# Mutations in an antibody Fv against IscX

The target is the Fe-S assembly protein IscX from Actinomycetes.

Target sequence: MRWTDIQQIAARLAAKHPDRAPLSVEFPEVRDLVIGLEGFSDDPARYNVRILESIQLAWSDRRNGSDASNGSGGKD

Starting design, numbered sequentially along each chain: VH: QVQLVQSGAEVKKPGASVKVSCKAFGYTFTDHLMHWVRQAPGQGLEWVGWIYPRRGVTRYAQKFQGRVTMTRDTSISTAYMELSRLRSDDTAVYYCARALNRDLWAFGSWGQGTMVTVSS VL: DIQMTQSPSSVSASVGDRVTIACQASQYIDNYLNWYQQRPGKAPQLLIYKASTLHSGVPSRFSGSGSGTDFTLTINSLQPEDFATYYCQQDSDLALTFGGGTKLEIK

Modelled complex:
């Protein structure tokens, strides 16, 4: 699993950290959480802030395994 | 087929505000970032910012911070950009552009553009 | 912000020619570079993303190359519809930036 596997990373973060509020997790912590995932196999330094932002947004969509935001994204 | 349809041309005086709309067709509006890009006459492209319609999260270019507000109405699949305290150098064509997908932010689809003219 | 420098600012060429357009980033952006074509009076259209991947429906005479800071758009065997302005754009940083454009004119 590499840095560019955004949806796979987001799914694993949501599963591992179900109680986190992804949009409030700062980018350095997003980076560190991704590096700590089982099956992460990319160069730990080969990220950029755009990748971290993409992961954060994708992770926010997967909260509660159903994208449980009632404000803008509906119930998934 | 993806289509982005923007509101019509606007003529404004310095100090006024303008609100441009962008209605999306042919895809799930909440799945993709919507960017705004402007182009002054005879000039290049300048990124203004983006909105993520599902969450309402925005990011603005520093140049526009404090003068631009991006919003959306998910019930009608429409994004909005409002620019305040207009001045003559805000005269440009304003485009909405959709991100290619969640994993790539390239501008895969573009609206037809809205000419905003600011003249005294 | 990451500065994007395109060269040349304009180029004259004939139908059938091969043209290269350069784009340079002020800092490392890996392959997070996109290319757009803008015909006169029209909205831009995506040609290439991730430096070298052709967008759906783009003719194979277009190709992109490079990584890091130096990138090239190549158009093989120019067609009449290729006379347009070309922009590079980085999406590596939170603030997206475009190159100044390269106008491709008929000779």
């Amino acid at each position: 699993m590499r840095w560019t596997d955004i949806q796979q990373i987001a799914a694993r973060l949501a599963a591992k950290h179900p109680d986190r509020a992804p949009l409030s997790v700062e980018f350095p912590e997003v980076r560190d959480l991704v590096i700590g995932l089982e099956g992460f196999s990319d160069d730990p330094a080969r990220y950029n802030v755009r990748i971290l932002e993409s992961i954060q947004l994708a992770w926010s969509d997967r909260r509660n395994g159903s994208d449980a935001s009632n404000g803008s994204g509906g119930k998934d | 087929q993806v289509q982005l349809v923007q509101s019509g041309a606007e003529v404004k005086k310095p100090g006024a505000s303008v609100k441009v709309s962008c209605k999306a067709f042919g895809y799930t509006f909440t799945d993709h970032l919507m960017h705004w890009v402007r182009q002054a006459p005879g000039q290049g492209l300048e990124w203004v910012g983006w909105i993520y319609p599902r969450r309402g999260v925005t990011r603005y270019a520093q140049k526009f911070q404090g003068r631009v507000t991006m919003t959306r109405d998910t019930s009608i699949s429409t994004a909005y950009m409002e620019l305040s305290r207009l001045r003559s150098d805000d005269t440009a064509v304003y485009y909405c552009a959709r991100a290619l997908n969640r994993d790539l932010w390239a501008f895969g689809s573009w609206g037809q553009g809205t000419m905003v003219t600011v003249s005294s | 912000d990451i500065q994007m420098t395109q060269s040349p600012s304009s180029v004259s060429a004939s139908v059938g020619d091969r043209v290269t357009i350069a784009c340079q980033a002020s800092q490392y952006i890996d392959n997070y570079l996109n290319w757009y074509q803008q015909r006169p009076g029209k909205a831009p259209q995506l040609l290439i993303y991730k430096a070298s991947t052709l967008h759906s429906g783009v003719p194979s005479r277009f190709s992109g190359s490079g990584s890091g800071t130096d990138f090239t758009l190549t158009i093989n065997s120019l067609q009449p519809e290729d006379f347009a302005t070309y922009y590079c754009q980085q999406d590596s940083d939170l603030a997206l930036t475009f190159g100044g454009g390269t106008k491709l004119e008929i000779k």

All structures and outcomes described here come from a structural model, so they are plausible predictions that no measurement has checked.

Mutant 1. VL D93Y replaces a CDR-L3 aspartate that only grazes the target's Val49 and Arg50. Computed binding goes down sharply against the starting sequence, which remains the working design. The model cannot place this mutant with confidence, and the aspartate's faint contacts do not explain so large a loss.

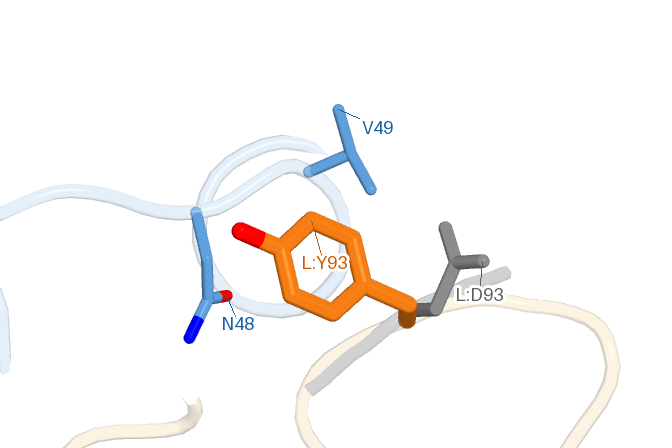
VL D93Y overlaid on the working design's pose, with the old side chain gray, the new one orange and target Asn48 and Val49 blue. Dashes in these pictures mark polar contacts in a single prediction; only those that persist from model to model count as bonds in the text.

Mutant 2. VH R54K and VH R59F change two CDR-H2 arginines: the first lies against target Asp61 and forms a salt bridge with it, and the second pairs with target Glu53. Together they send computed binding far down. No reliable pose emerges. Lysine lacks arginine's broad hydrogen-bonding head and phenylalanine has no charge, so disrupted salt bridges are a likely cause, though either mutation could be responsible.

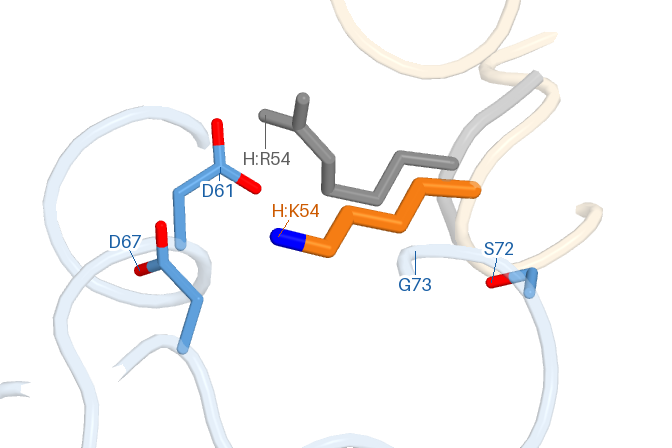
VH R54K overlaid on the working design's pose, with target Asp61, Asp67, Ser72 and Gly73.

Mutant 3. VH R59N and VH R102K replace arginines that form salt bridges with target Glu53 and Asp61, respectively. Again computed binding goes down steeply, and the model settles on no clear complex. A short, neutral asparagine probably cannot stand in for arginine opposite Glu53, but its effect cannot be separated from the lysine's.

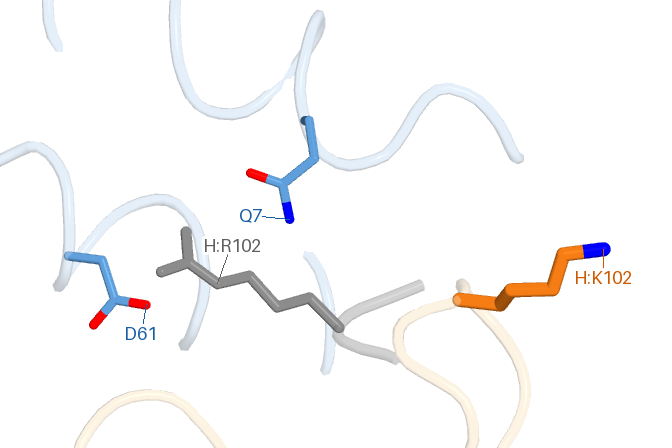
VH R102K overlaid on the working design's pose, with target Gln7 and Asp61.

Mutant 4. VL D30Y puts tyrosine in place of the CDR-L1 aspartate that pairs with target Arg46. Computed binding goes down by a wide margin. There is no trustworthy pose to inspect, but tyrosine cannot supply a negative charge, which suggests that the salt bridge matters.

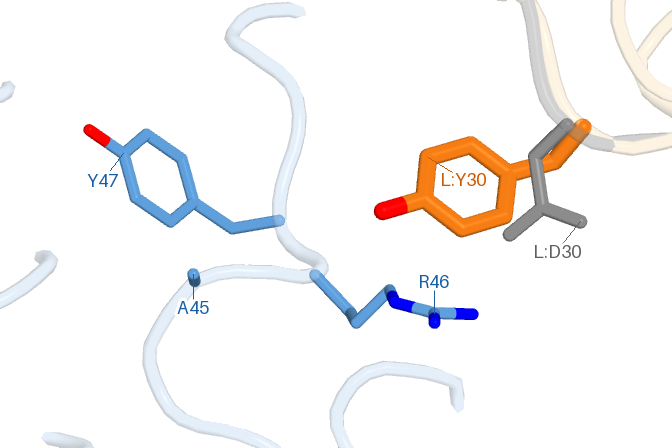
VL D30Y with target Ala45, Arg46 and Tyr47.

Mutant 5. VH R55Y alters a CDR-H2 arginine that brushes target Leu23, Ser60, Asp61 and Ser72. Computed binding goes a long way down, and the mutant's placement is uncertain. Such light contacts offer little explanation, although a rigid aromatic ring may be hard to accommodate here.

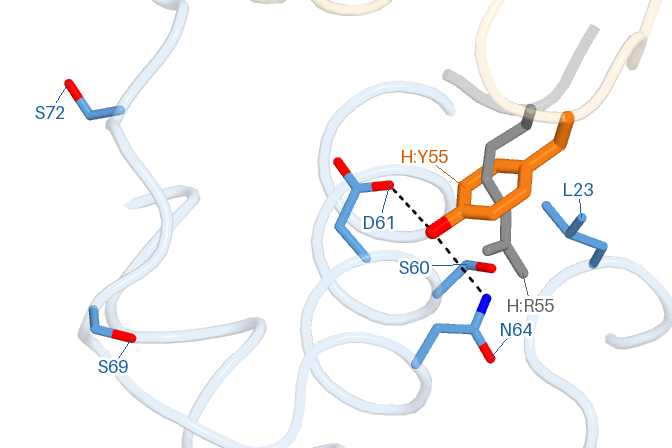
VH R55Y with target residues including Leu23, Ser60, Asp61 and Ser72.

Mutant 6. VL S92R enlarges a CDR-L3 serine that hydrogen-bonds to target Asn48 and, backbone to backbone, to target Arg50. With this mutation computed binding goes down. The arginine rests against Asn48 but makes neither hydrogen bond. It may be too long for the site, and its positive charge may sit poorly near Arg50.

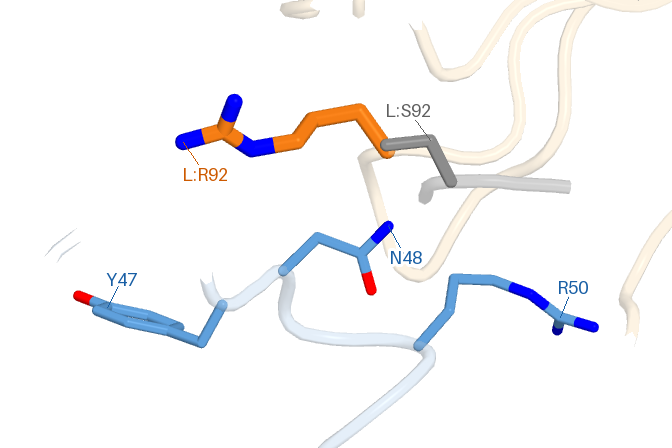
VL S92R with target Tyr47, Asn48 and Arg50.

Mutant 7. VH R102L exchanges the CDR-H3 arginine that pairs with target Asp61 for leucine. Computed binding goes up sharply, and this becomes the working design. VH Leu102 nestles against target Leu57 and Ala58 and makes a backbone hydrogen bond to target Ser54. This nonpolar patch of helix seems to suit a hydrophobic side chain better than a charged one. A salt bridge can be worth giving up, perhaps especially when its partner is already served by other residues, as Asp61 is by VH Tyr52 and Arg54.

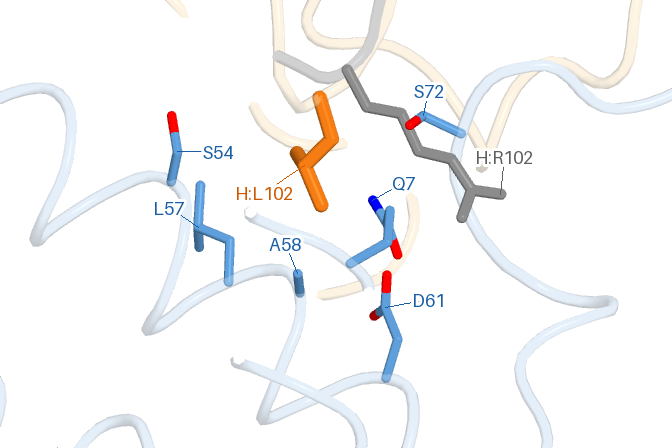
VH R102L with target residues including Ser54, Leu57, Ala58 and Asp61.

Mutant 8. VH L104T changes a CDR-H3 leucine that hardly reaches target Arg50, while VL Y32F removes the hydroxyl from a CDR-L1 tyrosine lying against target Arg50 and Ile51. Computed binding goes up, so both mutations join the working design. Each new residue keeps its predecessor's contacts, but nearby VL Asp91 gains a salt bridge with Arg50, and VL Ser92 recovers its hydrogen bond to target Asn48. The benefit may therefore come indirectly, through how the loops settle, and neither mutation can take sole credit.

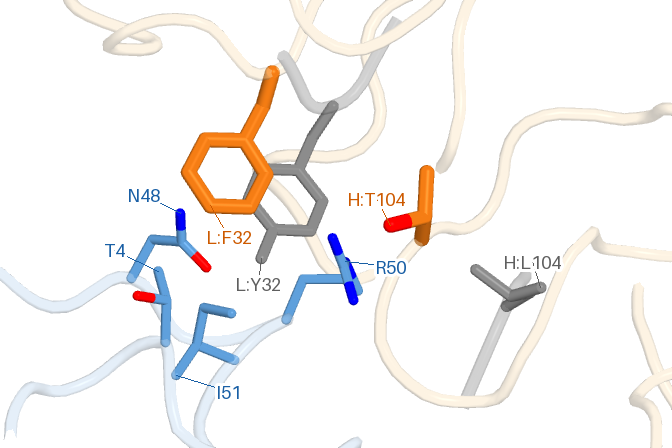
VL Y32F and VH L104T with target Thr4, Asn48, Arg50 and Ile51.

Mutant 9. VL S92Q swaps the serine that hydrogen-bonds to target Asn48 for a longer polar residue. Computed binding goes down heavily. Yet glutamine still makes a hydrogen bond to Asn48 and also presses against it, so the contacts do not account for the loss. Taken with the arginine mutant, this suggests that long side chains fit badly here.

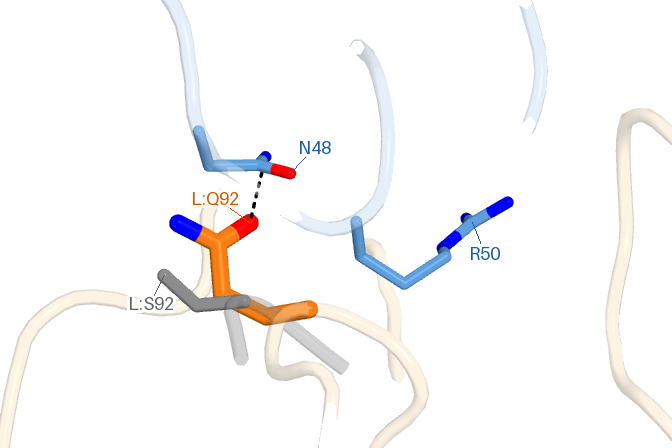
VL S92Q with target Asn48 and Arg50.

Mutant 10. VH L102F enlarges the leucine on target Leu57 and Ala58, and VL L94E replaces a CDR-L3 leucine seated against target Phe27, Val49 and Glu53. The pair drives computed binding far down. VH Phe102 keeps the leucine's contacts, adding packing against target Ser54 and a backbone hydrogen bond to target Arg50, whereas VL Glu94 retains only Val49. The glutamate is the likelier culprit, since it brings a negative charge to a hydrophobic patch beside Glu53, but it is not tested alone.

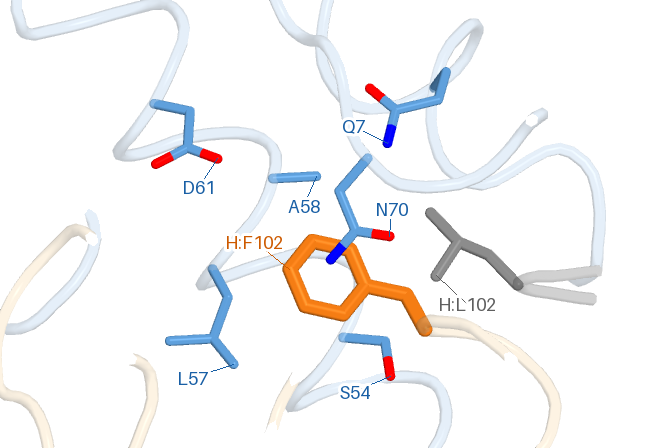
VH L102F with target residues including Ser54, Leu57 and Ala58.

Mutant 11. VH V57K replaces a CDR-H2 valine touching target Leu23, and VL S92T adds a methyl group to the serine bonded to target Asn48. Computed binding holds about level, and neither mutation is kept. VH Lys57 forms a salt bridge with target Glu53 and a hydrogen bond to target Gln56. VL Thr92 trades the Asn48 hydrogen bond for packing and bonds to target Arg50, backbone to backbone. Elsewhere, VH Tyr52 meets target Leu57 and VH Arg72 pairs with target Asp76, but VL Leu94 loses its hold on target Phe27 and Glu53. The gains and losses plausibly cancel.

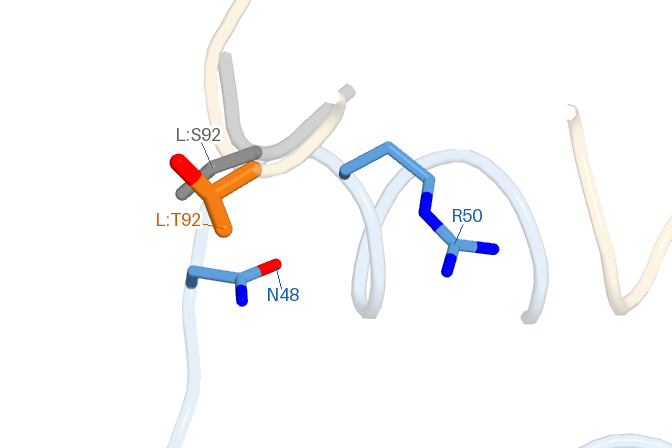
VL S92T with target Asn48 and Arg50.

Mutant 12. VH D103Q changes a CDR-H3 aspartate that lies against target Ile6 and makes a backbone hydrogen bond to target Arg50. Here computed binding goes up, and the mutation enters the working design. Glutamine preserves those contacts and adds a hydrogen bond to the backbone of target Thr4. Its extra length and its amide, which can donate hydrogen bonds, probably make this possible.

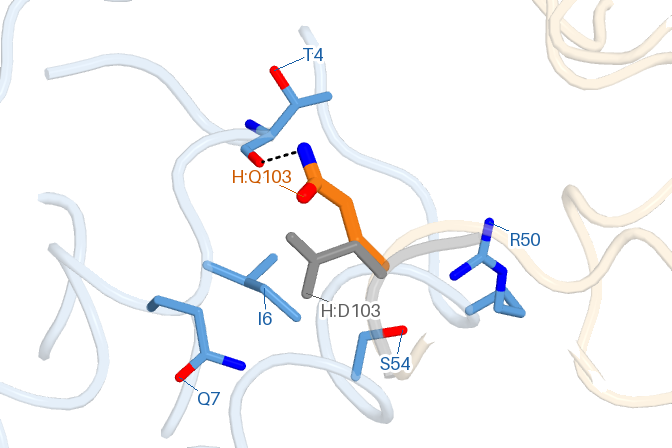
VH D103Q with target residues including Thr4, Ile6 and Arg50.

Mutant 13. VL F32S puts serine in place of the phenylalanine that now rests on target Asn48 and Arg50. Computed binding goes down. The serine scarcely reaches either residue, and the salt bridge between VL Asp91 and Arg50 disappears. The ring likely provides a packing surface and also helps hold Arg50 where the aspartate can meet it.

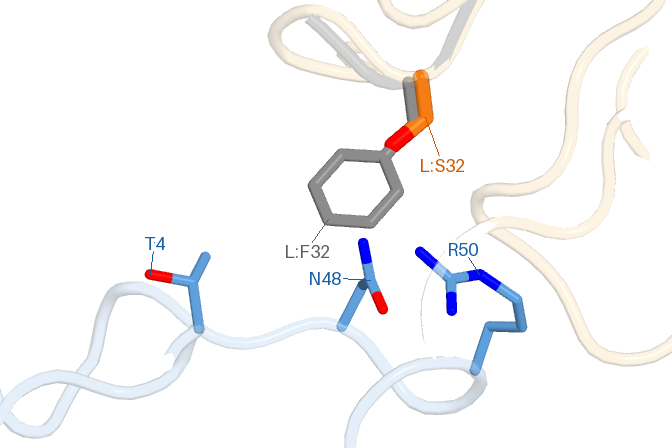
VL F32S with target Thr4, Asn48 and Arg50.

Mutant 14. VH R55L removes an arginine that, in the present working design, forms a salt bridge with target Asp61 and a hydrogen bond to the backbone of target Ser60. Computed binding is essentially unchanged, and the arginine stays. Leucine only skims target Leu57, Ser60 and Asp61, while VH Val57 takes over from VH Leu102 in packing against Leu57. The arginine's polar contacts appear dispensable. The earlier loss with tyrosine may thus reflect the ring's shape, though that mutation is made in a different background.

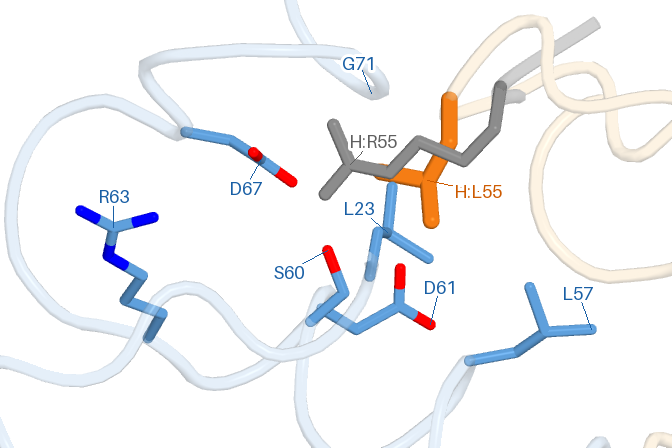
VH R55L with target residues including Leu57, Ser60 and Asp61.

Mutant 15. VH W50M replaces a CDR-H2 tryptophan lying against target Glu53 and Leu57. There is little change in computed binding, and the working design keeps its tryptophan. Methionine makes no consistent contact with the target, and VL Phe32 slips off target Asn48. However, VH Val57 now meets Leu57 and VL Leu94 meets target Arg50, so other residues may make up for the missing ring.

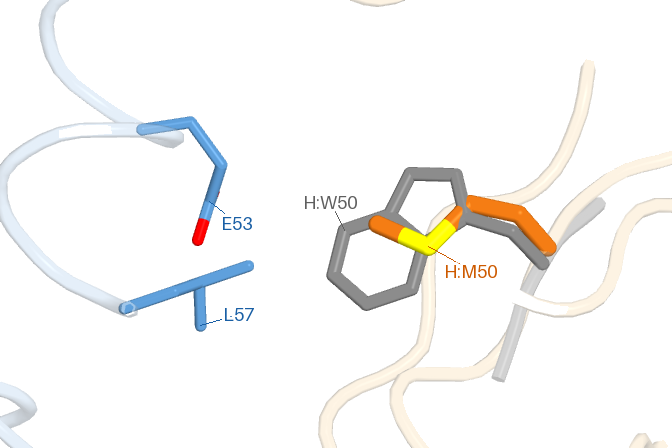
VH W50M with target Glu53 and Leu57.

Mutant 16. VH Y52I replaces a CDR-H2 tyrosine that touches and hydrogen-bonds to target Asp61, and VH R59K replaces the arginine that lies along target Glu53 in a salt bridge. Computed binding goes down steeply, leaving no dependable pose. Isoleucine has no hydroxyl to offer, and lysine may not reproduce arginine's geometry. Either or both could explain the loss.

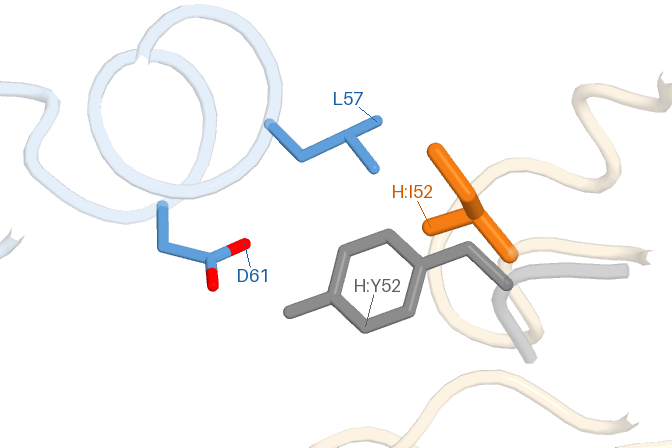
VH Y52I overlaid on the working design's pose, with target Leu57 and Asp61.

The best design overall is mutant 12, which carries VH R102L, D103Q and L104T together with VL Y32F. Its computed binding is far above that of the starting design, and its interface is predicted with confidence.

Final design: VH: QVQLVQSGAEVKKPGASVKVSCKAFGYTFTDHLMHWVRQAPGQGLEWVGWIYPRRGVTRYAQKFQGRVTMTRDTSISTAYMELSRLRSDDTAVYYCARALNLQTWAFGSWGQGTMVTVSS VL: DIQMTQSPSSVSASVGDRVTIACQASQYIDNFLNWYQQRPGKAPQLLIYKASTLHSGVPSRFSGSGSGTDFTLTINSLQPEDFATYYCQQDSDLALTFGGGTKLEIK

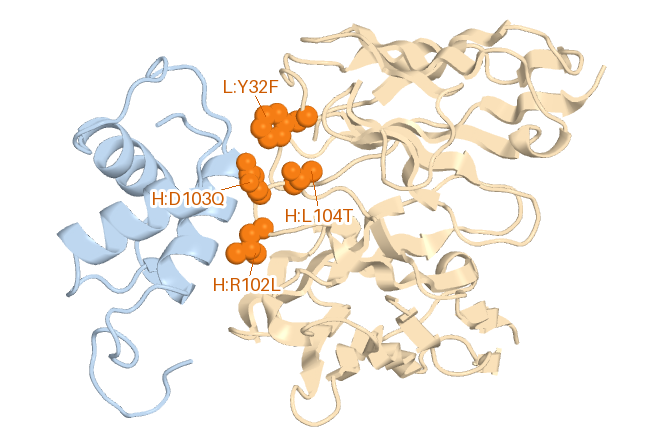
The whole final complex, with the target pale blue, the binder pale orange and the side chains that differ from the start as orange spheres.

Against this target, the predictions favor a binder that matches both the nonpolar and the acidic parts of the helix running from Val49 to Asp61. That means leucine rather than arginine at VH 102, facing target Leu57 and Ala58, and probably a hydrophobic residue at VL 94, facing target Phe27 and Val49. They also favor keeping VH Tyr52 and Arg54 on target Asp61 and VH Arg59 on target Glu53, although these are changed only in paired mutants. VH Trp105 covers target Arg50 and Glu53 but is never varied.

Around that helix, the model prefers glutamine at VH 103 to reach the backbone of target Thr4, an acid at VL 30 for target Arg46, and an aromatic ring at VL 32 alongside VL Asp91 for target Arg50. VL 92 is best kept small, while VH 50 tolerates methionine and VH 55 leucine. The predictions argue against long side chains at VL 92, serine at VL 32, tyrosine at VL 30, VL 93 or VH 55, and probably a negative charge at VL 94.